Researcher: The target is a DUF177 domain-containing protein from Bacteroidales: MPKGRSLLELSFGREFFDSFGNSEVLDADLKAVLHVDNHSLTVDVACEISGSVTVECDRCLEDLEIPVETSFEESYAPQTDELDLSQDIYDYILVSLPMQRVHPDGGCNGETIKYLSK

The starting minibinder is: GEERLYPFRLEDGGIEMWLTLEELEEFFEEVKRQLMEARRRGDREAYEFYREVFEQARDFYAYIIRYLP

Modelled complex:
């Protein structure tokens, strides 16, 4: 990792979730912006994640697009020159998803789904 | 109206919690917090436990919605 401050932009699609064995996320269009401050012994990361994921609606089983907007700040003491943030990013995305995953009232199989899933 | 109670069972403990959907959601949010706290402190056993509970709670909610309309 480069010493000092860095800015990274990462994109995540379905294959990111596949790599963690996640079969719930059918599709994903996510962007992460990372502000990394490497102090040699510790690395401070501020990450902002935005976009959407597609899952099955619990009621009708058709596609449901869930907006994602979450962020985290963490400090790390990496044991090597490399810092792999993928597990933390994955976990923060997962916990940002609601327990209730259903189309709005009357939205299953309707015109509202078309407008919401754009 | 009276909210219905659903029996959520933790597999490794055999303990059932009879919860409304709202209480299950509150439980789920607490599990999210505990999962990330275990992650931050590097407690691998706690992380694995809360990840399993997280998955079981979500699956149970989906089951309720799908099969108990």

Where do they meet?

Modeller: Two binder helices lie against the target's helix from Q87 to V95, its loops around D58 and M99, and nearby strands. All structures and binding effects here are predictions rather than measurements.

Researcher: The first mutant has E25Q and Y61A. Binder E25 grazes target M99, while Y61 rests on target M99 and Q100, hydrogen-bonding to the latter.

Modeller: It is predicted to improve binding and becomes the current lead. Q25 and A61 both contact target M99, A61's backbone bonds to target Q100, and binder R58 gains a bond to M99's backbone. Removing the ring may let that loop settle closer, though neither replacement is isolated.

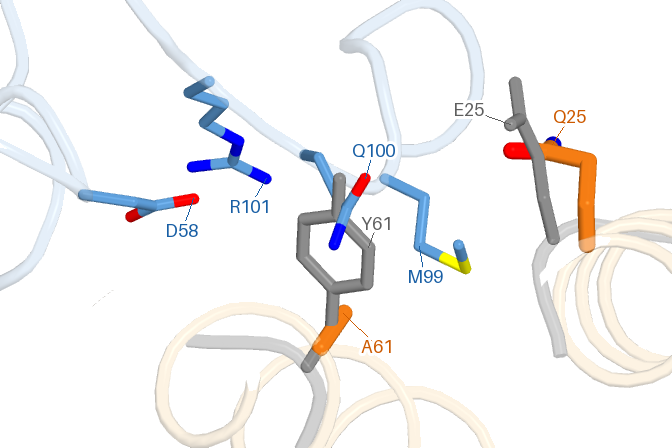
Y61A and E25Q near target M99 and Q100, with old side chains gray, new ones orange and target residues blue. These views use one predicted model apiece and draw its polar contacts as dashes; the description keeps to bonds found in a majority of the models.

Researcher: What about M36L and P69Q? M36 touches target D91, Y92 and V95; P69 has no stable contact.

Modeller: The pair is computed to be favorable and is carried forward. L36 keeps target Y92 and V95, while Q69 stays free. The less flexible leucine may suit this hydrophobic patch, but its share is uncertain.

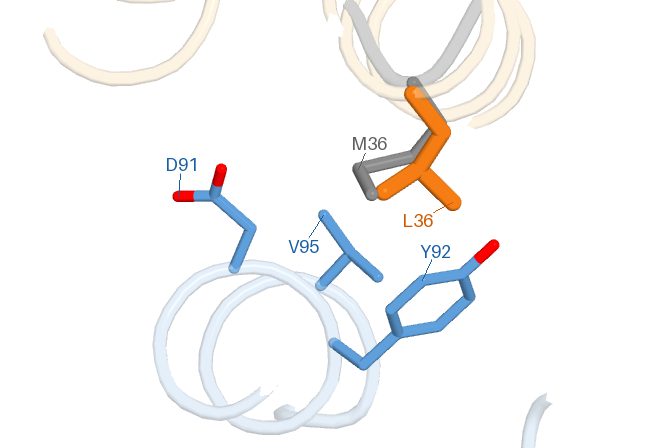
M36L beside target D91, Y92 and V95.

Researcher: Next come L21M, R39N, A62R and R66D. On the target, L21 touches Q100, R39 meets Q87 and pairs with D88, A62 grazes D58, and R66 rests on L61.

Modeller: They are predicted to impair binding. M21 keeps its contact and R62 bridges to target E24 and D58, but N39 only hydrogen-bonds to target D88, and D66 leaves target L61 for the edge of acidic D58. Those losses may outweigh the new salt bridges.

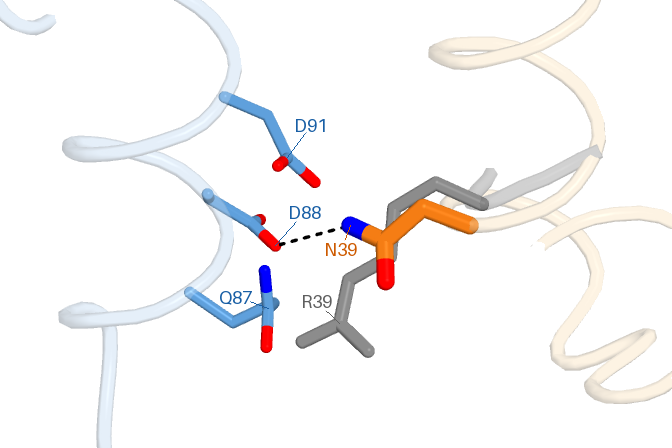
R39N near target Q87, D88 and D91.

Researcher: And L36K with F54R? L36 covers target Y92 and V95, and F54 covers target L94 and V95.

Modeller: Predicted binding is about unchanged, so the current lead stays. K36 disengages, while R54 hydrogen-bonds to the target backbone at L94, V95 and L97, perhaps compensating for lost hydrophobic packing.

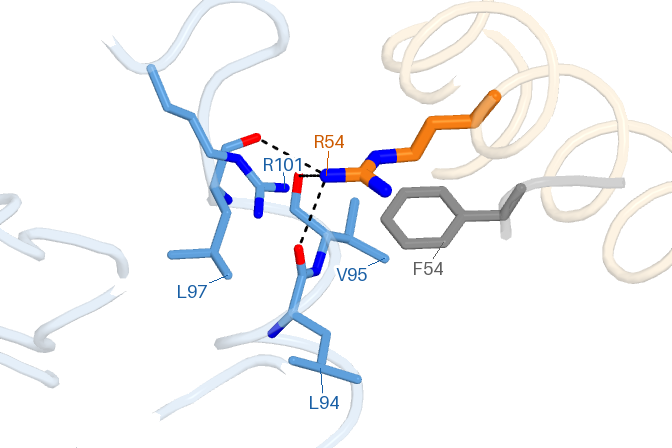
F54R beside target L94, V95, L97 and R101.

Researcher: What of R58Y and A62K? In the second helix, R58 forms salt bridges with target E24 and D58, bonds to M99's backbone and lies against R101. Binder A62 skims target D58.

Modeller: This mutant is computed to be strongly unfavorable. Y58 lies against target E24, M99 and R101 without arginine's polar links. A salt bridge from K62 to target E24 apparently cannot replace them.

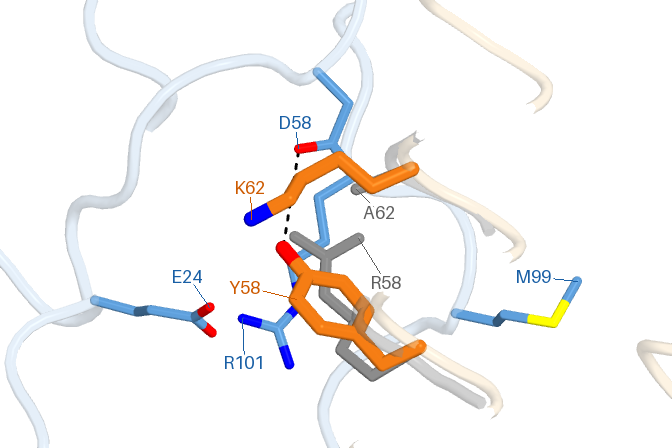
R58Y and A62K near target E24, D58, M99 and R101.

Researcher: Suppose R58Q alters that same network, alongside R66Y where arginine touches target L61?

Modeller: That is predicted to impair binding. Y66 still touches target L61, but Q58 only hydrogen-bonds to target R101. Losing the positive charge beside the target's acids is the likely cost.

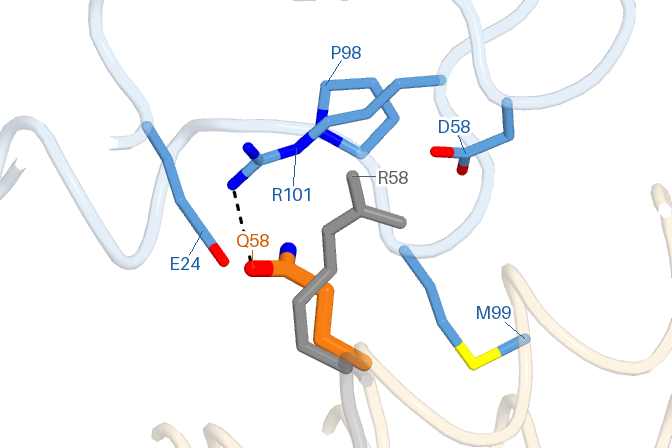
R58Q near target E24, D58, M99 and R101.

Researcher: How about Q25N and I65V? Q25 meets target M99, and I65 sits among target D58, R59, Q100 and V102.

Modeller: The computed effect is roughly neutral, and neither is kept. Both shorter side chains retain their partners, suggesting some latitude in size.

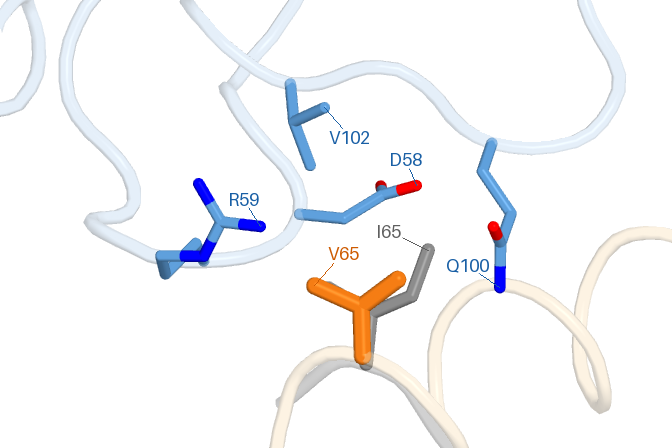
I65V among target D58, R59, Q100 and V102.

Researcher: Now F28W, R39L, R51N and R58D. F28 touches target M99, and the arginines pair with target acids: R39 with D88, R51 with D91, and R58 with E24 and D58.

Modeller: Together they are predicted to impair binding greatly. W28 adds target P98, L39 lies along the target helix, and the new aspartate pairs with target R101. All those original salt bridges vanish, which probably matters more on this acidic surface.

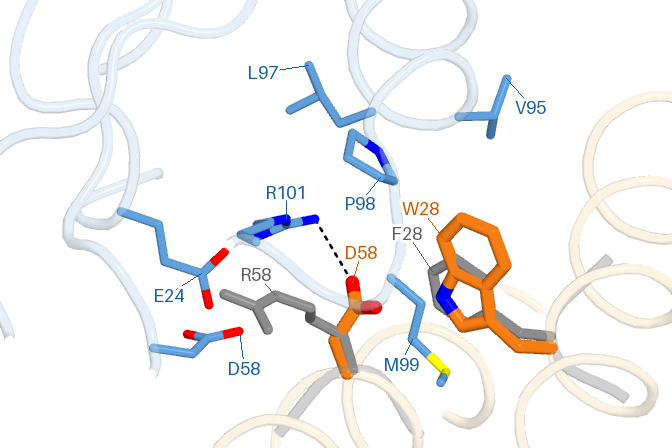
R58D and F28W near target E24, D58, P98, M99 and R101.

Researcher: What about K32I, R40Y, A61L and A62H? On the target, K32 bonds to V95's backbone, R40 pairs with E74 and bonds to Y92, A61 touches M99, and A62 brushes D58.

Modeller: The set is computed to be highly unfavorable. Y40 bonds to target Y76 and D88, and H62 to target D58, but the salt bridge and backbone bond disappear. Binder L21, L24 and L36 also lose contacts, so added bulk may disturb the fit.

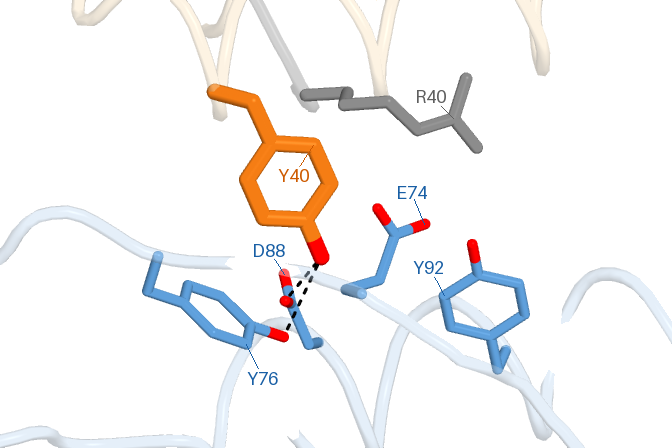
R40Y beside target E74, Y76, D88 and Y92.

Researcher: And L24R, F28Y, L36S and R40A, along the first helix? L24 and F28 touch target M99, L36 covers target Y92 and V95, and R40 pairs with target E74.

Modeller: Binding is predicted to be severely impaired. R24 and Y28 still reach target M99, but S36 and A40 lose their hold. Stripping packing and a salt bridge from one end of the helix is a plausible cause.

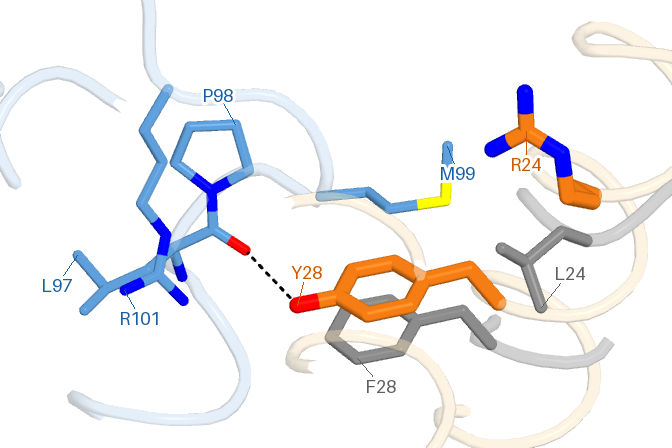
F28Y and L24R near target L97, P98, M99 and R101.

Researcher: Another mutant combines L21M, F28Y, R51N and D59A. L21 touches target Q100, F28 touches target M99, R51 pairs with target D91, and D59 lies near target E24.

Modeller: This is predicted to improve binding, making it the current lead. M21 and Y28 keep the same partners, while N51 and A59 make no lasting contact. Relief of repulsion between binder D59 and target E24 could explain the gain, although no mutant tests that alone.

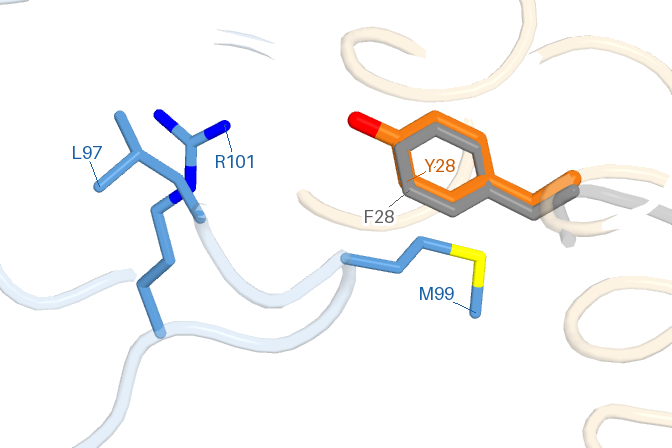
F28Y beside target L97, M99 and R101.

Researcher: What do E2P and K32G do? E2 has no target partner; K32 rests on target V95 and bonds to its backbone.

Modeller: Computed binding hardly moves, and the current lead stands. P2 stays free and G32 scarcely reaches target V95, so the lysine's bond appears dispensable.

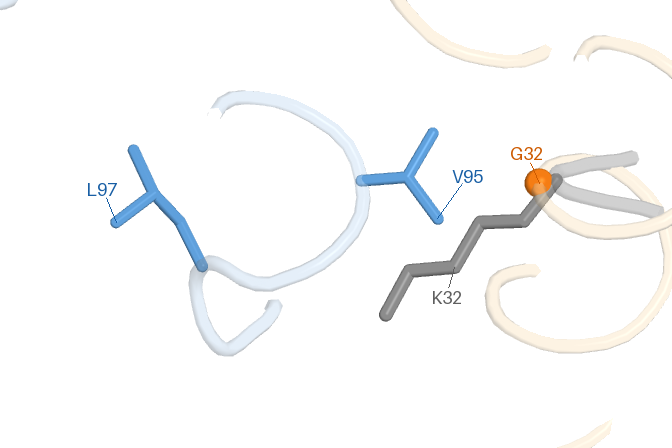
K32G near target V95 and L97.

Researcher: Consider L35M, R39D, R58Y and I65H. L35 grazes target V95, R39 pairs with target D88, R58 with target E24 and D58, and I65 nestles between the target's loops.

Modeller: They are computed to be very unfavorable. No reliable bound arrangement emerges, so contacts cannot explain the result. Removing positive charges that face target acids may contribute.

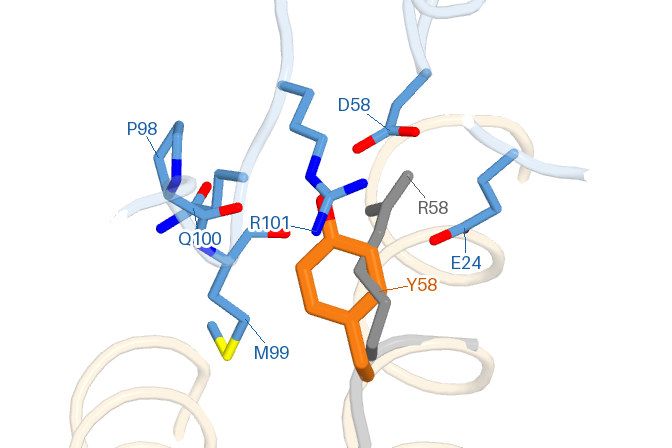
R58Y, with the mutant laid onto the earlier design's pose, near target E24, D58, M99 and R101.

Researcher: How do E3N, F27L, K32A and I65V fare? E3 and F27 lack stable contacts, K32 bonds to target V95, and I65 touches target D58, R59, Q100 and V102.

Modeller: Predicted binding stays similar, and none is adopted. A32 touches target V95 without the bond, and V65 loses target V102. A new bond from binder Y28 to the backbone of target L97 may compensate.

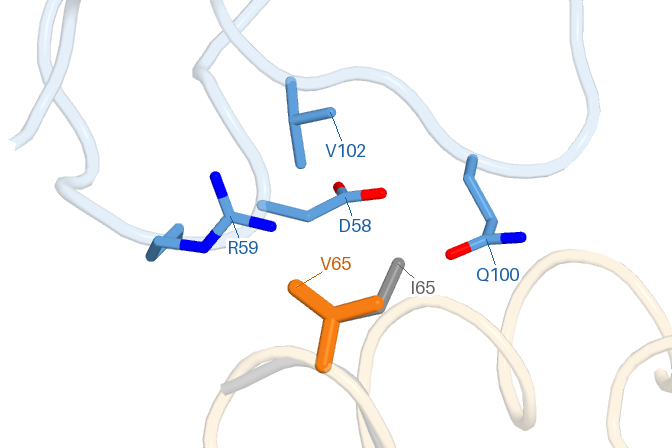
I65V beside target D58, R59, Q100 and V102.

Researcher: And just K32G with I65V, starting from those same contacts?

Modeller: The pair is computed to be about neutral and is not retained. Contact with target V95 fades at position 32 and V65 loses target V102, while binder L36 picks up target D91. Both positions seem to tolerate trimming.

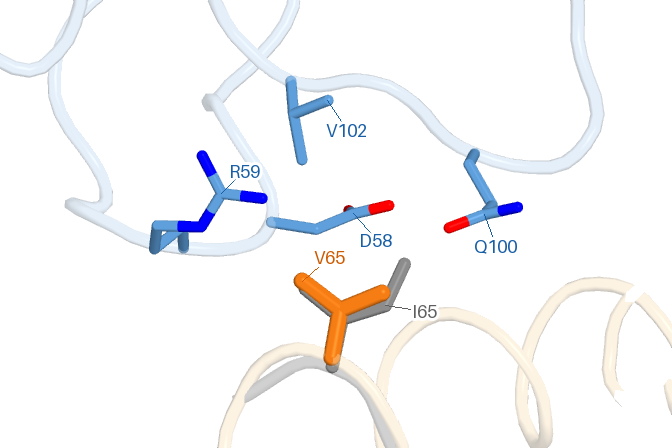
I65V with target D58, R59, Q100 and V102.

Researcher: What about Y28F and R58M? Y28 touches target M99, while R58 links target E24, D58 and the M99 backbone.

Modeller: These replacements are predicted to impair binding. F28 keeps its contact, but M58 merely leans on target R101. Methionine offers length without charge, again pointing to arginine's polar interactions.

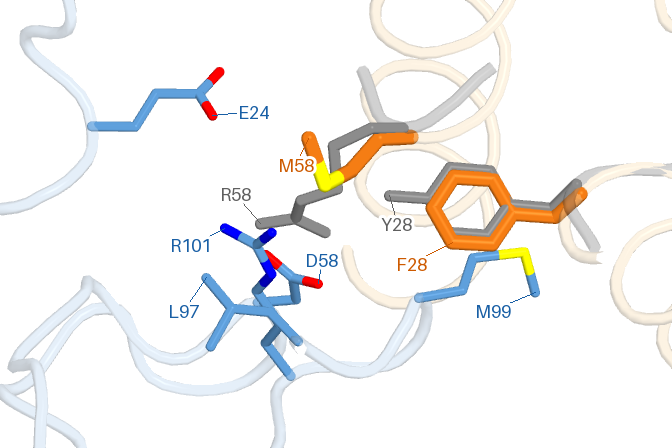
R58M and Y28F near target E24, D58, M99 and R101.

Researcher: Take M21L, R40K, F54I and R66N. On the target, M21 touches Q100, R40 pairs with E74, F54 covers L94 and V95, and R66 meets L61 and R59's backbone.

Modeller: The combination is computed to be unfavorable. K40 preserves the salt bridge, but L21 loosens, I54 disengages, and N66 leaves target L61, bonding to the backbone of target D58. Reduced packing is the likely reason.

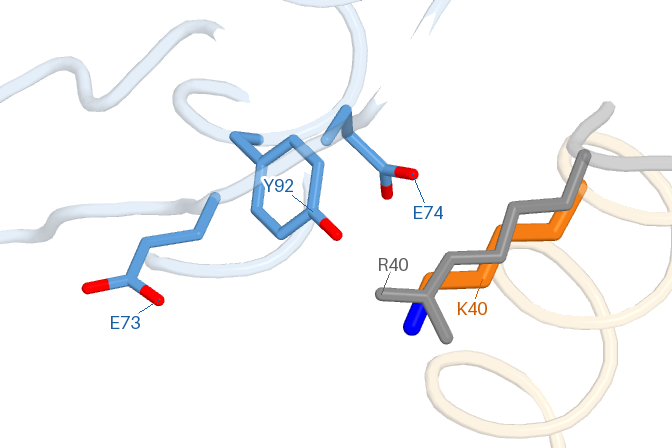
R40K beside target E73, E74 and Y92.

Researcher: And R44E with Q56E, in the second helix? Neither original residue has a stable target contact.

Modeller: Predicted binding is essentially the same, so the current lead remains. Neither glutamate engages the target, which probably explains the indifference.

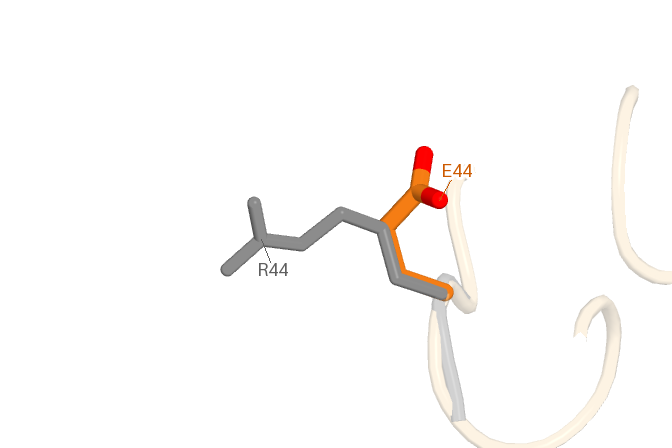
R44E, with no target residue close enough to draw.

Researcher: Which design comes out best overall?

Modeller: The one carrying L21M, E25Q, F28Y, M36L, R51N, D59A, Y61A and P69Q. It is predicted to bind far better than the start, with a confidently modelled interface: GEERLYPFRLEDGGIEMWLTMEELQEFYEEVKRQLLEARRRGDREAYEFYNEVFEQARAFAAYIIRYLQ

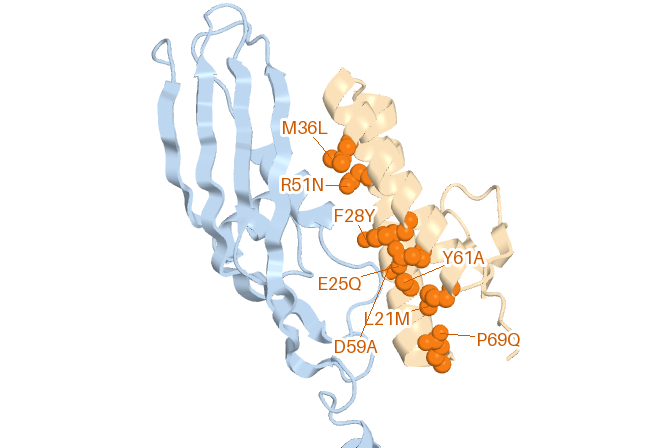
The final complex, with the target pale blue, the binder pale orange and side chains that differ from the start as orange spheres.

Researcher: What does this target want from a binder?

Modeller: The predictions favor arginine at binder position 58, reaching target E24, D58 and the M99 backbone. Every mutant replacing it fares worse, though always with other changes. They also favor positive residues at 39 and 40 facing target D88 and E74. Binder Y47 bonds to target Q87 and D91 but is never varied.

For packing, the favored design sets L36 and F54 against the target helix, M21 against target Q100, and L24, Q25, Y28 and a small A61 around target M99. Binder 65 accepts isoleucine or valine, R66 reaches target L61, and position 32 tolerates small residues.

With the caution that replacements come in groups, the predictions argue against acids facing the target's acids, bulk at binder 61, and shrinking 36, 40 or 54 until they lose contact.